# Reading a Helical Interface: A Minibinder Against YALI0C05665p

Target, YALI0C05665p: MTREDNIYLARLSEQAGRYEDMVEYMKEIATGDQELSVEERNLLSVAYKNVIGAHRAWWRVVSSCEQKEEQKGKETKIIDDFRQKIEAGLQDICHDILNVLEKHLIPKLEKPSAEATEAAAKDGADPSELSESIVFYYKMKGDYYRYLAEFTTDDKRKEAAEKSLQAYQFASDEATSKLPPTHHIRLGLALNFSVFYYEILNSPERACQLAKQAFDDAIADIDSITEERSKDYALIMQLLRDNLTLWTNNDEPEQA

Starting binder: QRVITEDDILAASNDENFKRLMENLVEDFKEIKRYYRREKRKIAKKAREENGGESEEVEEEIEELRRVLMEMMEEKREKRPEQYAKLFELINQ

The predicted pose of the binder on its target:
Amino acid sequence: MTREDNIYLARLSEQAGRYEDMVEYMKEIATGDQELSVEERNLLSVAYKNVIGAHRAWWRVVSSCEQKEEQKGKETKIIDDFRQKIEAGLQDICHDILNVLEKHLIPKLEKPSAEATEAAAKDGADPSELSESIVFYYKMKGDYYRYLAEFTTDDKRKEAAEKSLQAYQFASDEATSKLPPTHHIRLGLALNFSVFYYEILNSPERACQLAKQAFDDAIADIDSITEERSKDYALIMQLLRDNLTLWTNNDEPEQA
Amino acid sequence: QRVITEDDILAASNDENFKRLMENLVEDFKEIKRYYRREKRKIAKKAREENGGESEEVEEEIEELRRVLMEMMEEKREKRPEQYAKLFELINQ
């Protein structure tokens, strides 16, 4: 099956809502010899996001049910077994994409093939495209280690959180040195990295500091935004603002 | 209440209600951007006429203008409470 066939089937799978199939078609491309295009890496990201998102939603429902039964003093062995089954699925998905990132996608950025290097030189490739890919993949690495940390405990949680932090920090250093503060990938990283501080490291102060800094830097560069980029920028900026509001109002009663 | 991430945006991106909200956000953002540009130029012009150029006071005024932009974004959000509630539902499904 050709690269073009895999892309076609990935798009068709997306339209049909068959995200597990979409993952397999995009993984065929990702484990090949060539770097992913912008479209291809977005398709890969969408595919895995939809698969993991379903499992995370299941986990949240079952965990909530388990907590409610525990508060009633009831035995939860059956719910616990079911939650562990969901967690096994979450583990499999996270390790699958992390393996693809670490073994296939990130190494290609460091050691491009001679053919790929020669083709890029002839096309006059923009140096910022490499930085975009670096930030994108390391942000993904941070994201999926964060998902592992969401449901793991003790040493496994500590390990996942540390790997997530390292990946996010590496992505952040690259983004702040190489991408403009209004770049949608840089802003999306800031959003997710700030959530990592808040939800995984339980550090609202660092979360707010990071989100506020990203917001302020982007506003300072607001004149550089084209109409084409306005859609992503506007939403991410609103979400940074929303999170800051939520985190500064942390005296609000907890909502179940 | 679950905190919204960029990942949640990607998962919801094909939803038609989400797309409609995005169109409204872009229009609101264009208004805010025009306001910022206009006010920033007024601050810079005033500083040149009074101080002959850039100064620390200009940076303080621009920083305050950025704070005002945050308030404007909140006001625009509050005009669309049903659309934002729907976004939250789509993301938490």
């Amino acid at each position: 099956m050709t690269r073009e066939d895999n892309i076609y089937l990935a798009r068709l799978s997306e339209q049909a809502g068959r995200y597990e199939d979409m993952v397999e078609y995009m993984k065929e491309i990702a484990t090949g010899d060539q770097e992913l295009s912008v479209e291809e890496r977005n398709l890969l990201s969408v595919a895995y996001k939809n698969v993991i998102g379903a499992h995370r939603a299941w986990w949240r429902v079952v965990s909530s049910c388990e907590q409610k039964e525990e508060q009633k003093g009831k035995e939860t062995k059956i719910i616990d077994d079911f939650r562990q089954k969901i967690e096994a699925g979450l583990q499999d998905i996270c390790h699958d994409i992390l393996n693809v990132l670490e073994k296939h996608l990130i190494p290609k950025l460091e050691k491009p093939s001679a053919e790929a290097t020669e083709a890029a030189a002839k096309d006059g490739a923009d140096p910022s495209e490499l930085s975009e890919s670096i930030v994108f993949y390391y942000k993904m690495k941070g994201d999926y280690y964060r998902y592992l940390a969401e449901f793991t405990t003790d040493d496994k949680r500590k390990e996942a959180a540390e790997k997530s932090l390292q990946a996010y920090q590496f992505a952040s250093d690259e983004a702040t040195s190489k991408l403009p503060p209004t770049h949608h990938i840089r802003l999306g990283l800031a959003l997710n990295f700030s959530v990592f501080y808040y939800e995984i490291l339980n550090s609202p102060e660092r979360a707010c500091q990071l989100a506020k800094q990203a917001f302020d830097d982007a506003i300072a560069d607001i004149d550089s935004i084209t109409e084409e980029r306005s859609k992503d920028y506007a939403l991410i900026m609103q979400l940074l603002r929303d999170n800051l509001t939520l985190w500064t109002n942390n005296d609000e009663p907890e909502q179940a | 209440q679950r905190v919204i991430t960029e990942d949640d945006i990607l998962a919801a991106s094909n939803d038609e209600n989400f797309k409609r909200l995005m169109e409204n956000l872009v229009e609101d953002f264009k208004e805010i951007k025009r306001y910022y540009r206009r006010e920033k130029r007024k601050i810079a012009k005033k500083a040149r006429e009074e101080n002959g150029g850039e100064s620390e006071e200009v940076e303080e005024e621009i920083e305050e203008l950025r704070r005002v932009l945050m308030e404007m974004m909140e006001e625009k959000r509050e005009k669309r409470p049903e659309q934002y509630a729907k976004l939250f539902e789509l993301i938490n499904q």

Every structure and every binding effect described here was computed, not measured.

## Helices 1, 2 and 3

The first variant combined three changes: p.Ile9Arg in helix 1, p.Leu25Gly in helix 2 and p.Glu74Ile in helix 3. In the starting binder, Ile9 packed against the target's Leu235 and Leu239, and Leu25 also rested on Leu235. Glu74 sat near the target's Asp242, a neighbor of the same charge. The variant was predicted to bind worse, so the starting design remained the baseline. The model could not place the three new side chains reliably, which leaves no new contacts to read. One likely factor is the loss of nonpolar surface facing Leu235, since arginine is charged and glycine has no side chain, but the three effects cannot be separated.

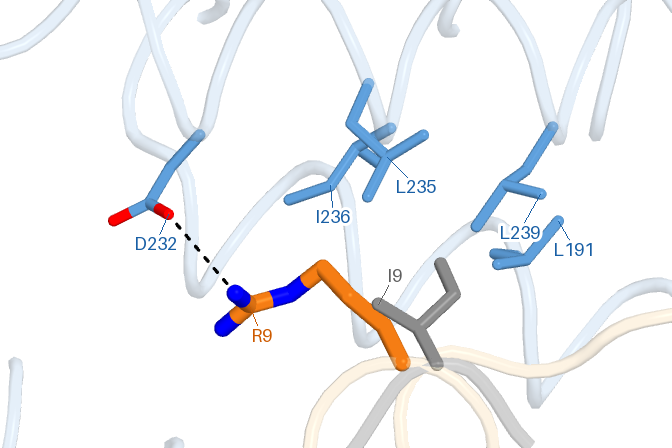
The change p.Ile9Arg near target residues Leu191, Asp232, Leu235, Ile236 and Leu239, with the old side chain in gray, the new one in orange and the target's residues in blue. These views use one predicted model apiece and draw its polar contacts as dashes; only those that persist from model to model count as bonds in the text.

## The Middle of Helix 2 and the Start of Helix 1

The next variant carried a single change, p.Phe29Met. Phe29 lay in helix 2, packed against the target's Ile222, Tyr233 and Ala234. The change was predicted to strengthen binding, and Met29 became part of the baseline. Methionine touched the same three target residues, and nearby Lys40 of the binder now formed a salt bridge with the target's Asp223. The likely reading is that this patch needs a nonpolar side chain but not an aromatic ring.

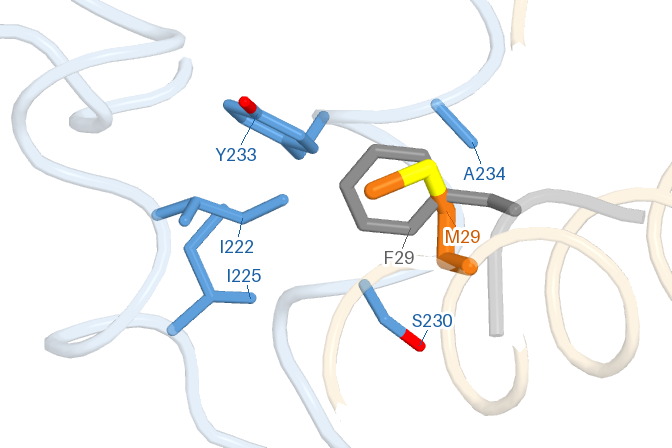
The change p.Phe29Met beside the target's Ile222, Ile225, Ser230, Tyr233 and Ala234.

Three changes then came together: p.Glu6Asp at the start of helix 1, and p.Tyr36Gln and p.Arg37Lys in helix 2. Glu6 had paired with the target's Lys139 and packed on Gly188, while its backbone hydrogen-bonded to Asn192. Tyr36 had packed on Ile222 and Asp223. Arg37 had formed a salt bridge with Asp223 and a hydrogen bond to that residue's backbone. The modelled interaction got much weaker, and the baseline stood. None of the new side chains was placed with confidence. Two of the changes kept their charge, whereas glutamine gave up an aromatic ring; that may have contributed, though nothing here isolates it.

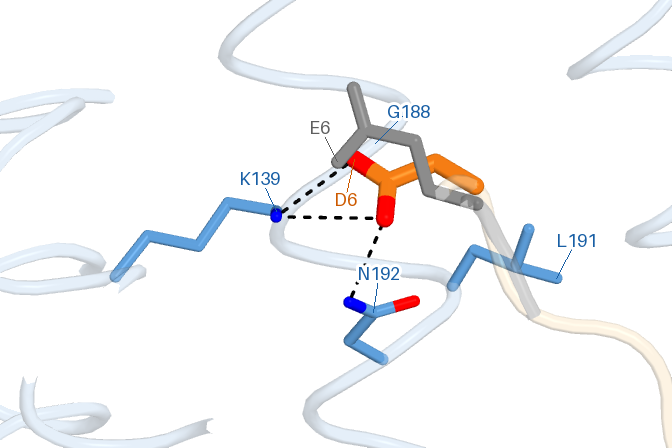
The change p.Glu6Asp near the target's Lys139, Gly188, Leu191 and Asn192.

## The N-Terminal Loop

Another triple variant joined p.Val3Lys in the loop before helix 1, p.Met29Tyr in helix 2 and p.Phe88Asn in helix 4. Val3 had packed on the target's Val195, Glu199 and Trp247, and Met29 on Ile222, Tyr233 and Ala234. Phe88 had only grazed Asp242. Binding was predicted to be far worse, and none of the changes was kept. Lys3 and Asn88 held no lasting contact with the target. Tyr29 kept Tyr233 and Ala234 and reached Met237, but lost Ile222. A charged lysine probably suits the nonpolar surface of Val195 and Trp247 poorly, although the share of each change is unknown.

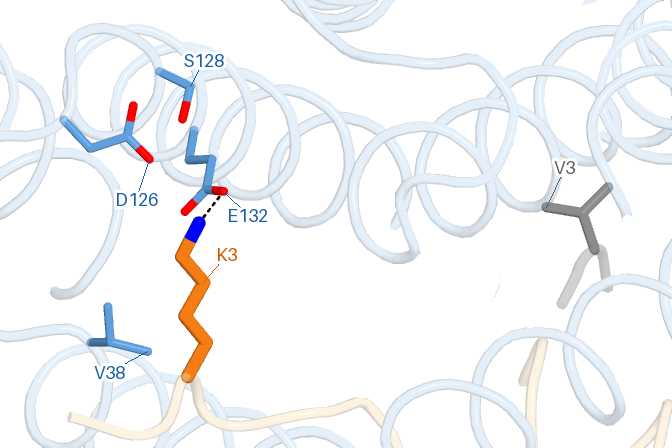
The change p.Val3Lys, with the old binder laid onto the new pose, and the target's Val38, Asp126, Ser128 and Glu132.

## Helix 3, Opposite Phe215

Position 70, in helix 3, was altered alone by p.Met70Pro. In the baseline, Met70 packed on the target's Phe215. The predicted binding was essentially unchanged, and methionine stayed. Proline still packed on Phe215, probably because it too is nonpolar. Elsewhere, Met29 lost its contact with Ile222, and the backbone of Met73 lost a hydrogen bond to Gln238.

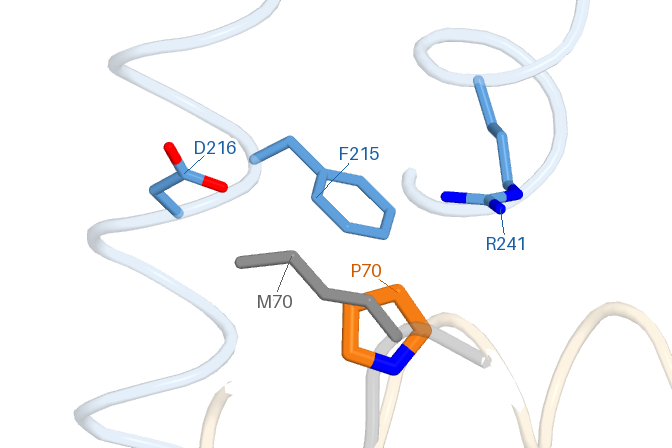
The change p.Met70Pro beside the target's Phe215, Asp216 and Arg241.

The same position was changed again in a variant pairing p.Met70Lys with p.Tyr84Phe in helix 4. Met70 still packed on Phe215, and Tyr84 packed on the target's Gln238. This pair was predicted to bind better, and both changes entered the baseline. Lys70 kept its contact with Phe215 and added a salt bridge with Asp216, despite lying near the like-charged Lys212. Phe84 remained on Gln238. The new pairing of opposite charges is a plausible source of the gain, but the contribution of Phe84 was not tested separately.

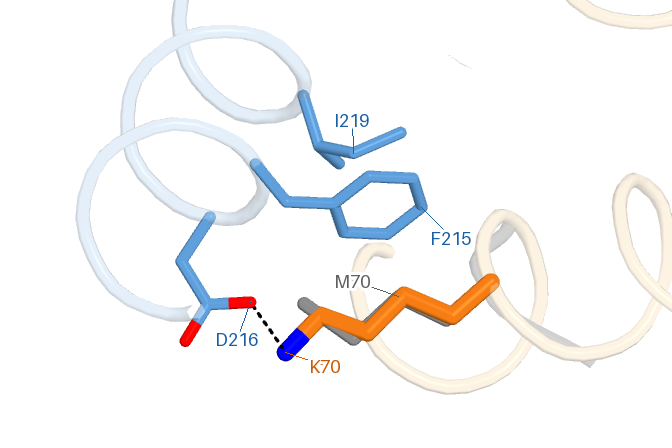
The change p.Met70Lys near the target's Phe215, Asp216 and Ile219.

## From the Loop to Helix 2

In the N-terminal loop, p.Thr5Asn was made alone. Thr5 had packed on the target's Asn192 and Val195. The variant matched the baseline in predicted binding, and threonine was retained. Asn5 kept Val195 but not Asn192. Both side chains are small and polar, which may be why the exchange mattered so little.

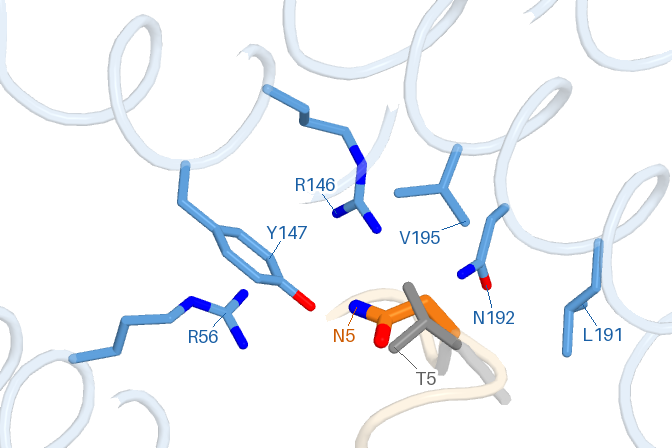
The change p.Thr5Asn among the target's Arg56, Arg146, Tyr147, Leu191, Asn192 and Val195.

A double variant combined p.Gln1Leu, at the very start of the loop, with p.Lys33Phe in helix 2. Gln1 had made only slight contact with the target's Leu246. Lys33 had packed on Ile222 and Asp223 and hydrogen-bonded to the backbone of Ile225. The modelled interaction became far weaker, so the baseline was unchanged. Leu1 stayed marginal, touching Leu246 and Glu254 lightly. Phe33 packed on Ile222 and Ile225 but lost Asp223, and neighboring Arg37 lost its salt bridge with that same aspartate. Removing a positive charge beside Asp223 probably hurt, with the caveat that position 1 changed too.

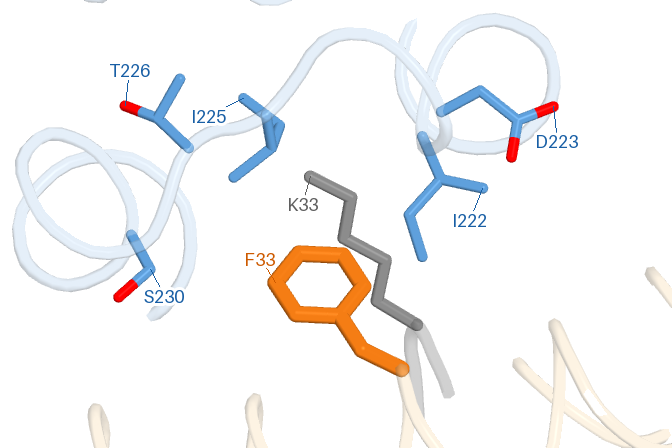
The change p.Lys33Phe near the target's Ile222, Asp223, Ile225, Thr226 and Ser230.

In helix 2, p.Leu25Met was tried by itself. Leu25 had packed on the target's Ala234 and Leu235. Predicted binding held level, and leucine stayed in the baseline. Met25 kept both contacts and added Gln238, while Met73 lost contacts with Met237 and Gln238. Leucine and methionine are both nonpolar and similar in size, a likely reason for the small effect.

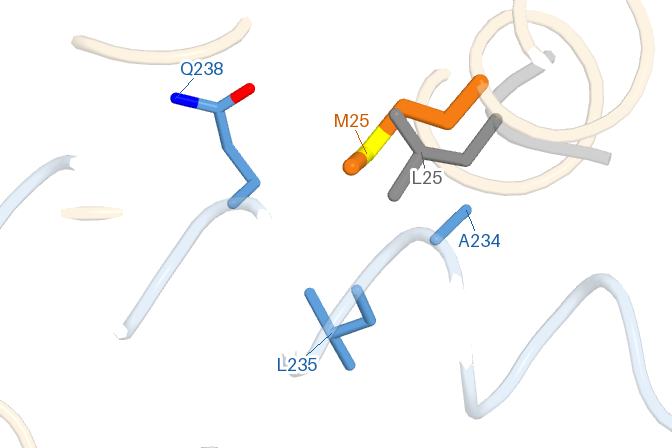
The change p.Leu25Met beside the target's Ala234, Leu235 and Gln238.

Position 3 returned with the single change p.Val3Ala. In the current baseline, Val3 packed on the target's Val195, Tyr198, Glu199 and Trp247. The change was predicted to strengthen binding, and Ala3 was carried forward. Alanine kept only Val195 and Trp247. Asp7 of the binder gained a salt bridge with Lys49, but the same bridge had appeared in variants that did not improve, so the contacts do not explain the gain. At most, they suggest that a small nonpolar residue is enough here.

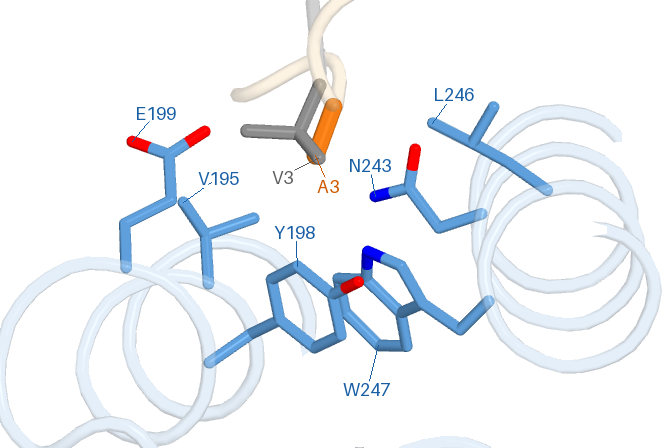
The change p.Val3Ala near the target's Val195, Tyr198, Glu199, Asn243, Leu246 and Trp247.

## Helix 2 Beside Asp223, and Helix 3

Lys33 was next exchanged for another positively charged residue, p.Lys33Arg. The lysine had packed on the target's Ile222 and Asp223 and hydrogen-bonded to the backbone of Ile225. No real difference in binding was predicted, and lysine remained. Arg33 packed on Ile222 and Ile225, without the hydrogen bond. Keeping the positive charge probably preserved most of what this position offers.

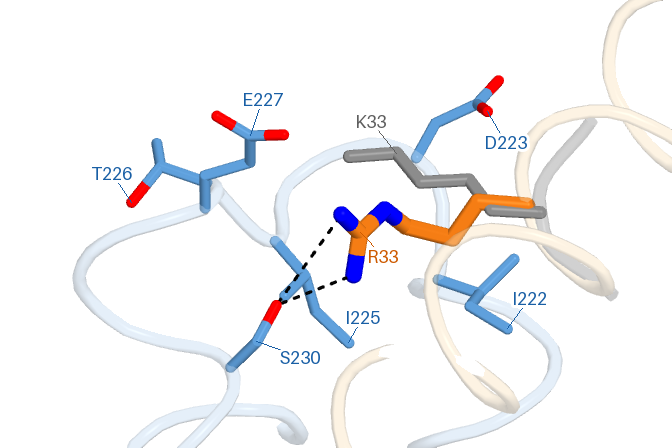
The change p.Lys33Arg near the target's Ile222, Asp223, Ile225, Thr226, Glu227 and Ser230.

In helix 3, p.Arg66Val replaced an arginine that had packed on the target's Ile219 and Ala220. The variant was predicted to bind about as well as the baseline, which kept Arg66. Val66 held on to Ala220 alone, while Ile32 of the binder now reached Ile222. Arg66 had no charged partner on the target, which may be why its charge could be spared.

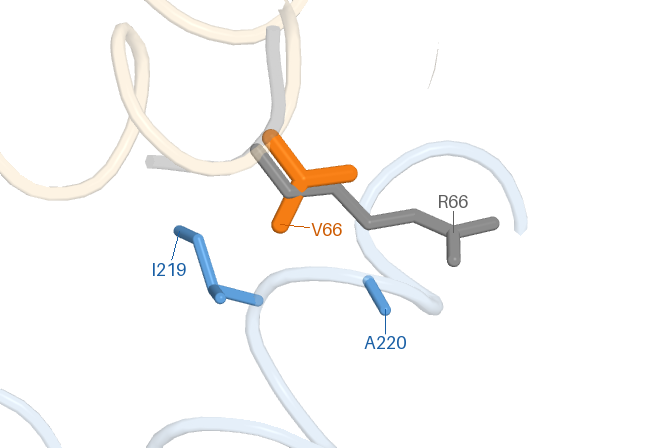
The change p.Arg66Val beside the target's Ile219 and Ala220.

The change p.Lys33Arg then reappeared, joined by p.Ala11Ile in helix 1. Ala11 had no steady contact with the target, and Lys33 had the contacts already described. Again the prediction barely moved, and neither change was adopted. Ile11 stayed out of contact. Arg33 packed on Ile222 and Ile225, this time with the hydrogen bond to the backbone of Ile225. The likely reason is as before: the positive charge was conserved.

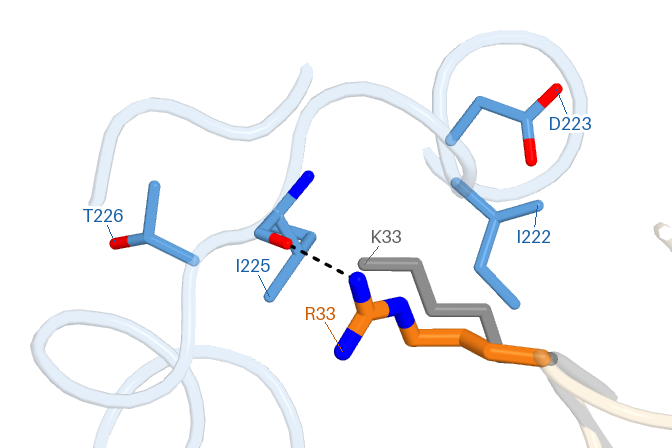
The change p.Lys33Arg, made alongside p.Ala11Ile, near the target's Ile222, Asp223, Ile225 and Thr226.

## Around Helix 1 and Into Helix 2

A further variant united p.Glu6Asp in helix 1, p.Asn14Lys in the loop after it and p.Met22Arg in helix 2. Glu6 had paired with the target's Lys139, with its backbone hydrogen-bonded to Asn192. Asn14 had no steady contact, and Met22 packed on Lys231 and Leu235. Together the changes were predicted to improve binding, and all three joined the baseline. Asp6 formed salt bridges with Lys49 and Lys139. Lys14 hydrogen-bonded to Tyr19 and to the backbone of Glu14, both on the target, and Arg22 formed a salt bridge with Asp232. The added charge pairs probably helped, though no single change can claim the gain.

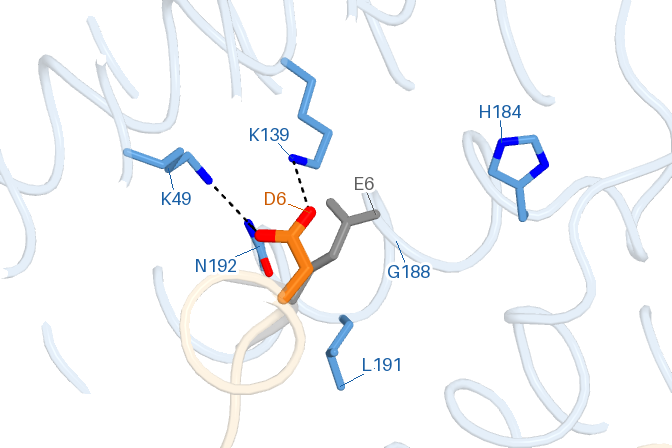
The change p.Glu6Asp near the target's Lys49, Lys139, His184, Gly188, Leu191 and Asn192.

## The Complete Interface

This last baseline was the best design overall, and was predicted to bind far better than the starting binder. It differs by p.Val3Ala, p.Glu6Asp, p.Asn14Lys, p.Met22Arg, p.Phe29Met, p.Met70Lys and p.Tyr84Phe.

Final binder: QRAITDDDILAASKDENFKRLRENLVEDMKEIKRYYRREKRKIAKKAREENGGESEEVEEEIEELRRVLKEMMEEKREKRPEQFAKLFELINQ

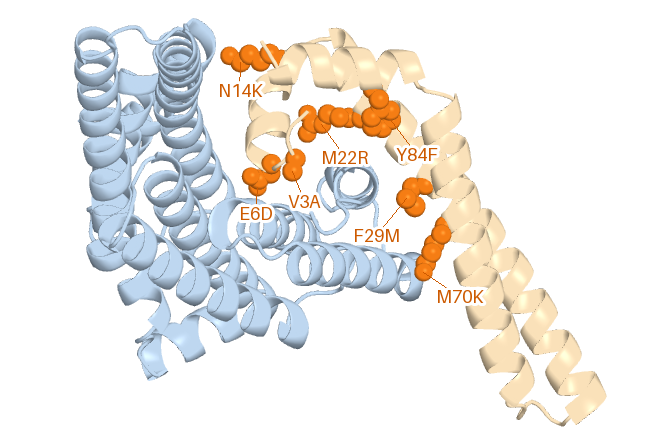
The whole final complex, with the target in pale blue, the binder in pale orange and the side chains that differ from the start as orange spheres.

## What This Target Wants From a Binder

The predictions favor a nonpolar core with charges matched around it. Binder positions 9 and 25 face the target's Leu235 and suit nonpolar side chains; at 25, leucine and methionine were interchangeable. Position 29 favors methionine over phenylalanine against Ile222, Tyr233 and Ala234. Position 3 favors small, nonpolar alanine, while lysine there appeared only in a much weaker combination.

Around that core, charge should oppose charge. Positions 33 and 37 face Asp223: lysine or arginine served equally at 33, and Arg37 is best left alone, along with Tyr36, since their joint replacement accompanied a large predicted loss. Lys70 beside Asp216 and Arg22 beside Asp232 both arrived in improved combinations. Acidic residues at 6 and 7 suit the target's Lys49 and Lys139. Aspartate at 6 appeared in one much weaker variant and one better one, so its effect depends on its companions or is small beside theirs.

Positions 5 and 66 tolerated the substitutions tried. What the predictions advise against is placing charge or glycine where the binder meets Leu235, or giving up positive charge beside Asp223; both cautions rest on combined changes and deserve testing one at a time.